Target, methylated-DNA--protein-cysteine methyltransferase from Actinomycetota (possibly a single domain): MAAITDEQVETVRALVASVPSGAVTTYGDIADAAGLPSPRIVAWIMRTDSSDLPWHRVIRASGRPAPHLATRQLERLRAEGVLARDGRIALAEYRHTF

Starting antibody Fv: VH: EVQLVQSGAEVKKPGASVKVSCKASGYTSTSYFIHWVRQAPGQGLEWIGGIITGVNVIVYRRKFQGRVTMTADTSTSTVYMELSSLRSEDTAVYYCAREGDHYALDVWGQGTLVTVSS VL: DVQVTQSPSSLSASVGDRVTITCRSSQSLTDDYGKTYLSWYLHKPGKAPQLLIYEASNRASGVPDRFSGSGSGTDFTLTISSLQPEDFATYYCMQYDELGDTFGQGTKVEIK

The site spanned the target's N-terminal segment, the helix bearing Arg40, Ile41 and Trp44, and nearby residues including Tyr27 and Arg60. Hydrophobic heavy-chain residues surrounded target Ile4 and Trp44, while acidic antibody residues paired with target arginines.

All structures and all gains or losses in binding were computed, and none was checked by experiment. Numbering is sequential along each chain and follows no antibody scheme.

## Variant 1

Heavy-chain Glu99 to Val, together with light-chain Thr30 to Lys, was predicted to boost binding. The CDR-H3 glutamate had formed a salt bridge with target Arg40, whereas valine only grazed target Met1. Light-chain position 30 made no lasting contact before or after. Elsewhere, heavy-chain Tyr103 lost a hydrogen bond to the target Pro37 backbone but reached Ile41, and contacts appeared with target Asp6 and Gly28. This repacking may have outweighed the lost bonds, though neither substitution could be credited alone. The variant became the working design.

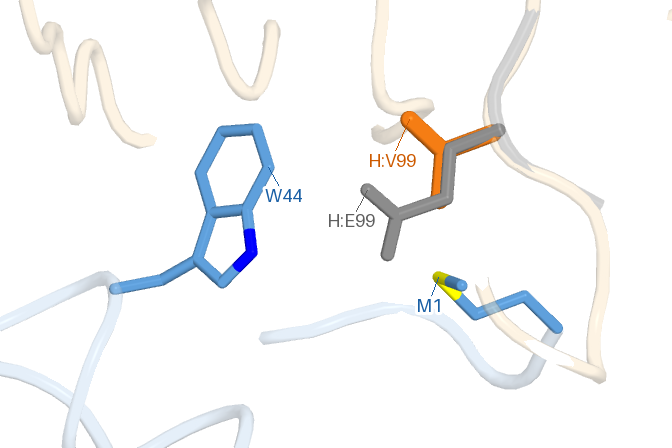
Heavy-chain Glu99 (gray) to Val (orange), with target Met1 and Trp44 (blue) and the earlier binder overlaid on the new pose. Each close-up shows one of several predicted models, with close polar atoms joined by dashes; the description keeps to bonds found in a majority of the models.

## Variant 2

Light-chain Lys30 to Leu left predicted affinity about the same. Neither side chain engaged the target steadily, suggesting that charge mattered little at this CDR-L1 position. Lysine was kept.

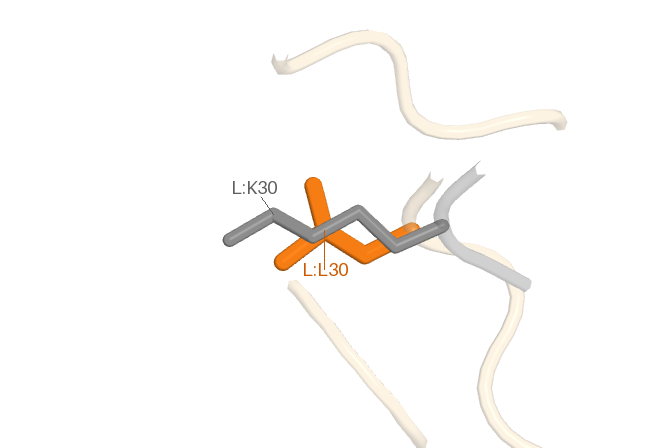
Light-chain Lys30 to Leu, overlaid in the new pose, with no target residue close enough to draw.

## Variant 3

Heavy-chain Ser31 to Arg ranked far lower than the working design. The CDR-H1 serine had rested against target Ala3, and the variant could not be placed reliably. A long, charged side chain may have fitted poorly beside the target's N-terminal segment. Serine stayed.

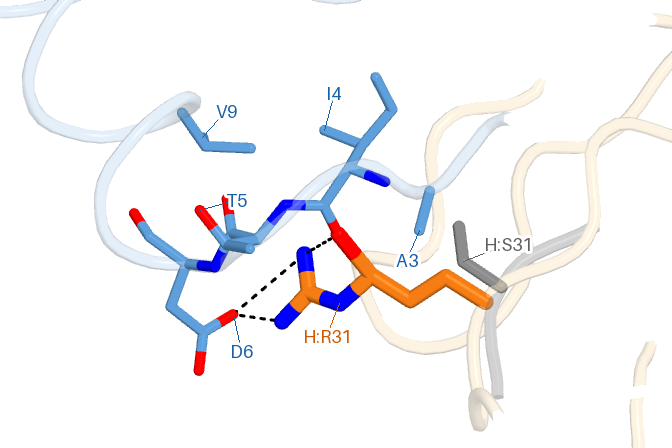
Heavy-chain Ser31 to Arg, with target Ala3, Ile4, Thr5, Asp6 and Val9.

## Variant 4

With light-chain Leu99 to Trp, predicted binding was essentially unchanged. The CDR-L3 leucine had only brushed target Arg47, while tryptophan lay against target Tyr27, Ala43, Arg47 and Ala66 through His68. Backbone hydrogen bonds also formed elsewhere. The contacts did not explain why this larger footprint brought no benefit, and leucine was retained.

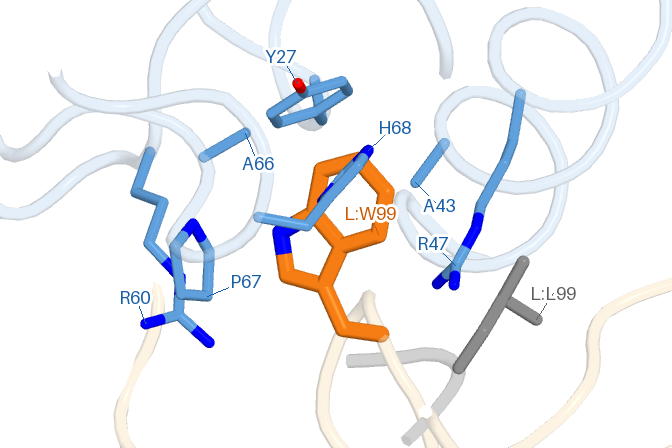
Light-chain Leu99 to Trp, overlaid in the new pose, with target residues including Tyr27, Arg47 and His68.

## Variant 5

Light-chain Tyr37 to Trp ranked about level with the working design. This CDR-L1 tyrosine had no persistent target contact, and tryptophan merely skimmed target Ser38 and Pro39. The larger ring apparently added little useful packing and was not adopted.

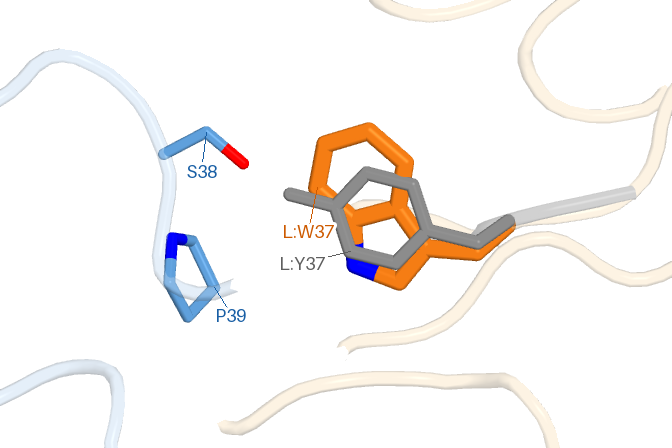
Light-chain Tyr37 to Trp, overlaid in the new pose, with target Ser38 and Pro39.

## Variant 6

Heavy-chain Ile51 to Val made no appreciable difference to predicted affinity. Shortening this CDR-H2 side chain removed a marginal contact with target Trp44, which had probably contributed little. Isoleucine remained.

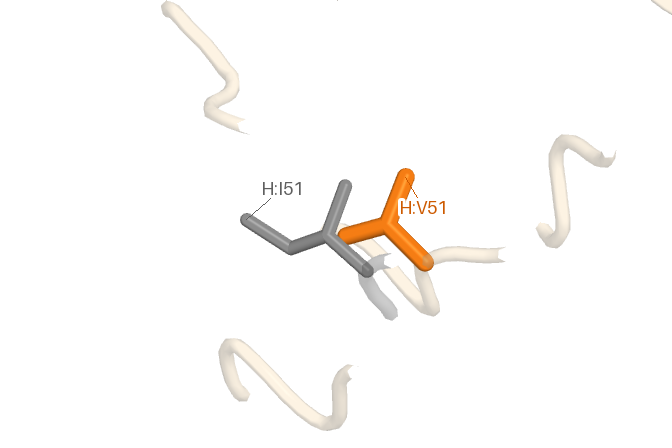
Heavy-chain Ile51 to Val, with no target residue near enough to show.

## Variant 7

The combination of heavy-chain Phe33 to Trp and light-chain Leu99 to Val was predicted to bind far worse. The CDR-H1 phenylalanine had nestled among target Met1, Ile41 and Trp44, whereas the leucine had scarcely reached target Arg47. No trustworthy model of the new complex emerged. Crowding by the larger ring was plausible, but the effects could not be separated. Both substitutions were dropped.

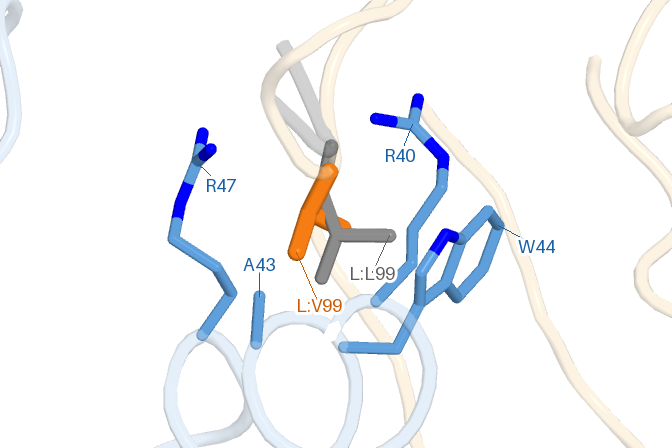
Light-chain Leu99 to Val, superimposed on the earlier pose, with target Arg40, Ala43, Trp44 and Arg47.

## Variant 8

For heavy-chain Tyr103 to Lys with light-chain Glu98 to Asp, predicted affinity was much lower. The CDR-H3 tyrosine had contacted target Met1, Ser38, Arg40 and Ile41, and the CDR-L3 glutamate had formed a salt bridge with target Arg60. The variant's binding geometry was uncertain. Lysine may have sacrificed ring packing and brought a positive charge near Arg40, while the shorter aspartate may have struggled to reach Arg60. Neither was kept.

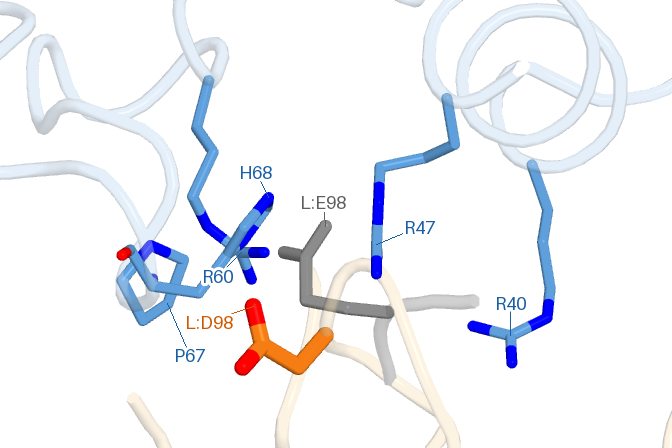
Light-chain Glu98 to Asp, superimposed on the earlier pose, with target residues including Arg40, Arg47 and Arg60.

## Variant 9

Heavy-chain Tyr103 to Phe ranked higher. Phenylalanine preserved the contacts with target Met1, Ser38, Arg40 and Ile41, suggesting that the ring sufficed and that the hydroxyl was unhelpful on this partly nonpolar surface. Light-chain Tyr33 also gained a hydrogen bond to target Asp32, while heavy-chain Phe33 lost contact with target Ile41. The substitution entered the working design.

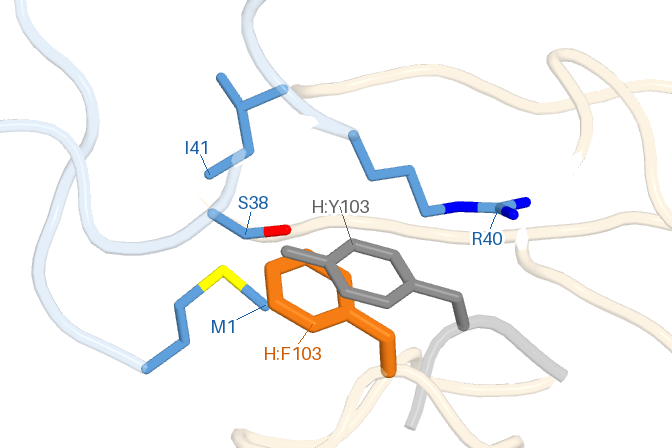
Heavy-chain Tyr103 to Phe, with target Met1, Ser38, Arg40 and Ile41.

## Variant 10

The light-chain Tyr37 to Gly variant was predicted to bind better. Tyrosine had by then made glancing contact with target Ser38, and glycine made similarly faint contact with target Arg40. The new packing lay elsewhere: light-chain Tyr33 met target Ser38, and light-chain Tyr96 met target Arg40. Removing the ring, unlike enlarging it, may have let these neighbours settle closer. Glycine was carried forward.

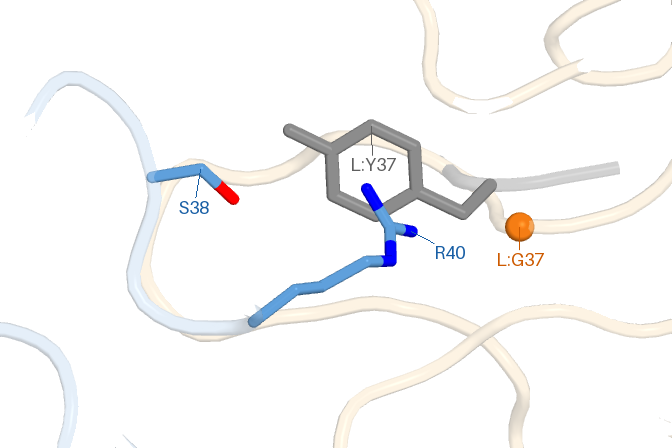
Light-chain Tyr37 to Gly, with target Ser38 and Arg40.

## Variant 11

Heavy-chain Ile52 to Ala plus light-chain Asp31 to Gln was predicted to diminish binding sharply. In CDR-H2, alanine retained the contact with target Ile4. In CDR-L1, aspartate had lain against target Pro39 and formed a salt bridge with Arg40, but neutral glutamine held neither. Light-chain Asp32 also lost its hold on target Tyr27 and Pro39, and heavy-chain Ser31 its hydrogen bond to target Ile4. The missing charge pair was a likely contributor, although the smaller alanine could have shared the blame. The pair was discarded.

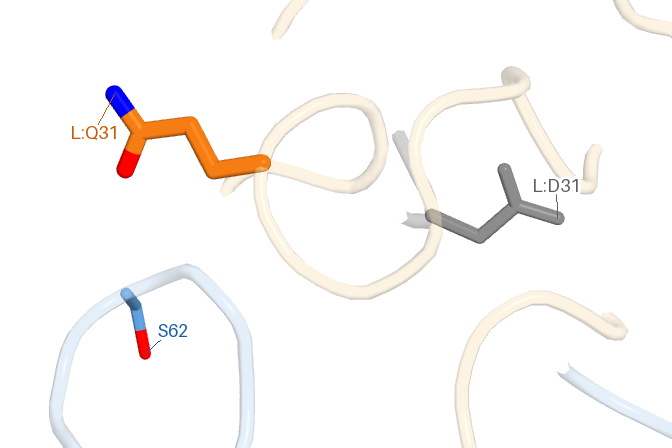
Light-chain Asp31 to Gln, overlaid in the new pose, with target Ser62.

## Variant 12

Heavy-chain Phe33 to Trp with heavy-chain Val59 to Pro ranked lower. Tryptophan kept the contacts with target Met1 and Trp44 and added Ile41, while the CDR-H2 proline, like valine, met target Trp44 and Arg47. However, heavy-chain Ser31 lost its hydrogen bond to target Ile4, and light-chain Glu98 its packing against target Arg60. Extra bulk or a constrained backbone may have shifted the fit. Tryptophan was never tested alone here, and neither substitution was retained.

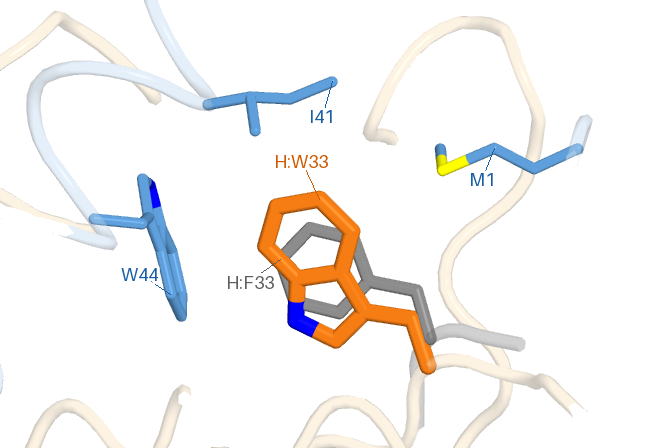
Heavy-chain Phe33 to Trp, with target Met1, Ile41 and Trp44.

## Variant 13

After heavy-chain Val55 to Tyr, predicted affinity was lower. The CDR-H2 valine had fitted against target Ile4, Thr5, Asp6 and Val9, but tyrosine kept only Asp6 and Val9. Heavy-chain Phe103 also left target Met1, although contacts formed with target Ala2 and Thr48. The ring was probably too large for this spot, and valine stayed.

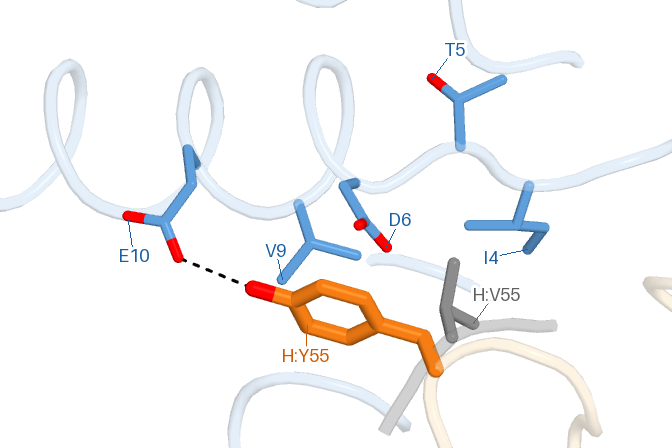
Heavy-chain Val55 to Tyr, with target Ile4, Thr5, Asp6, Val9 and Glu10.

## Variant 14

Light-chain Lys35 to Pro gave a variant predicted to bind much worse. Both residues only grazed target Arg40. Nearby, light-chain Tyr33 gained contact with that arginine, but light-chain Asp31 parted from target Pro39, and light-chain Asp32 lost hydrogen bonds to the backbone of target Tyr27 and Gly28. Proline restricts backbone geometry and may have distorted CDR-L1. Lysine was kept.

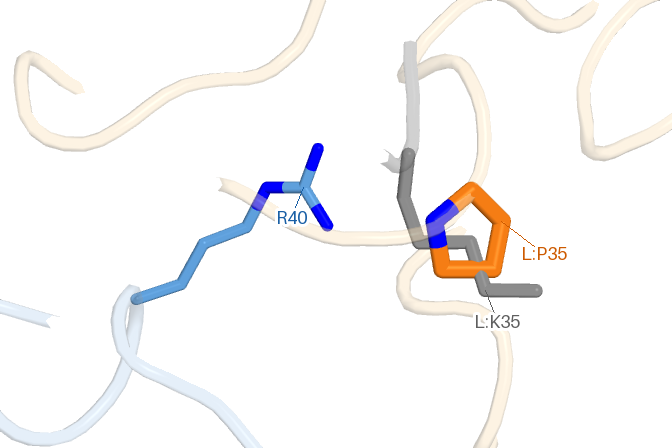
Light-chain Lys35 to Pro, with target Arg40.

## Variant 15

Heavy-chain Ser31 to Asn ranked about the same as the working design. Asparagine preserved the contact with target Ala3 and the hydrogen bond to the Ile4 backbone, and added packing against Ile4. Given the arginine result, the position seemed to suit compact polar residues. Serine was retained.

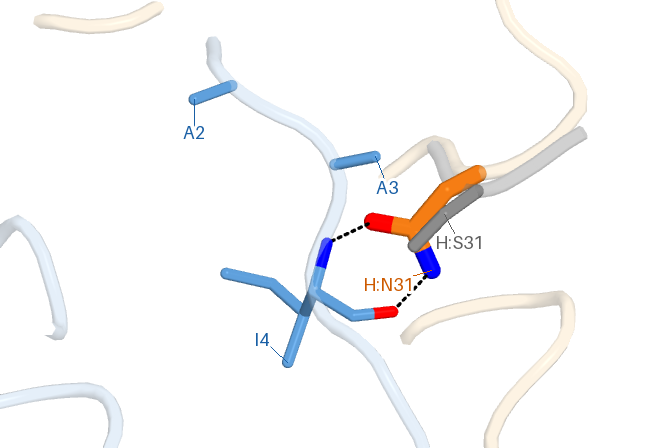
Heavy-chain Ser31 to Asn, with target Ala2, Ala3 and Ile4.

## Final design and target preferences

Variant 10 was the best overall, carrying heavy-chain Glu99 to Val and Tyr103 to Phe, and light-chain Thr30 to Lys and Tyr37 to Gly. It was predicted to bind far better than the start, and its interface was modelled with confidence.

Final sequence: VH: EVQLVQSGAEVKKPGASVKVSCKASGYTSTSYFIHWVRQAPGQGLEWIGGIITGVNVIVYRRKFQGRVTMTADTSTSTVYMELSSLRSEDTAVYYCARVGDHFALDVWGQGTLVTVSS VL: DVQVTQSPSSLSASVGDRVTITCRSSQSLKDDYGKTGLSWYLHKPGKAPQLLIYEASNRASGVPDRFSGSGSGTDFTLTISSLQPEDFATYYCMQYDELGDTFGQGTKVEIK

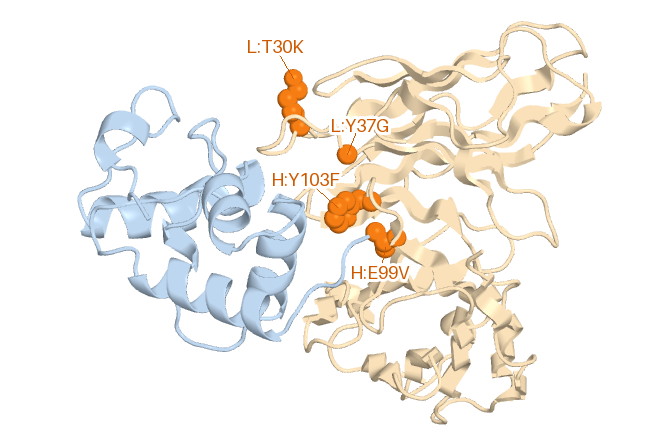
The final complex, with the target pale blue, the binder pale orange and side chains differing from the start as orange spheres.

The predictions favored hydrophobic heavy-chain packing around target Trp44 and the N-terminal segment. Heavy-chain Phe33, His35, Trp47, Val57 and Val59 surrounded that tryptophan, while heavy-chain Ile52 and a compact Val55 covered target Ile4. Heavy-chain position 31 suited a small polar residue, and position 103 a plain aromatic ring against target Met1, Arg40 and Ile41.

On the light chain, they favored acidic Asp31 and Glu98 opposite target Arg40 and Arg60, respectively, although each was only altered in a paired variant. They also favored a CDR-L1 with glycine at position 37 and with light-chain Asp32 and Tyr33 placed for hydrogen bonding.

The predictions argued against arginine at heavy-chain 31, tyrosine at heavy-chain 55, proline at light-chain 35 and, less certainly, tryptophan at heavy-chain 33 or lysine at heavy-chain 103. Larger side chains that simply added contacts brought no predicted gain.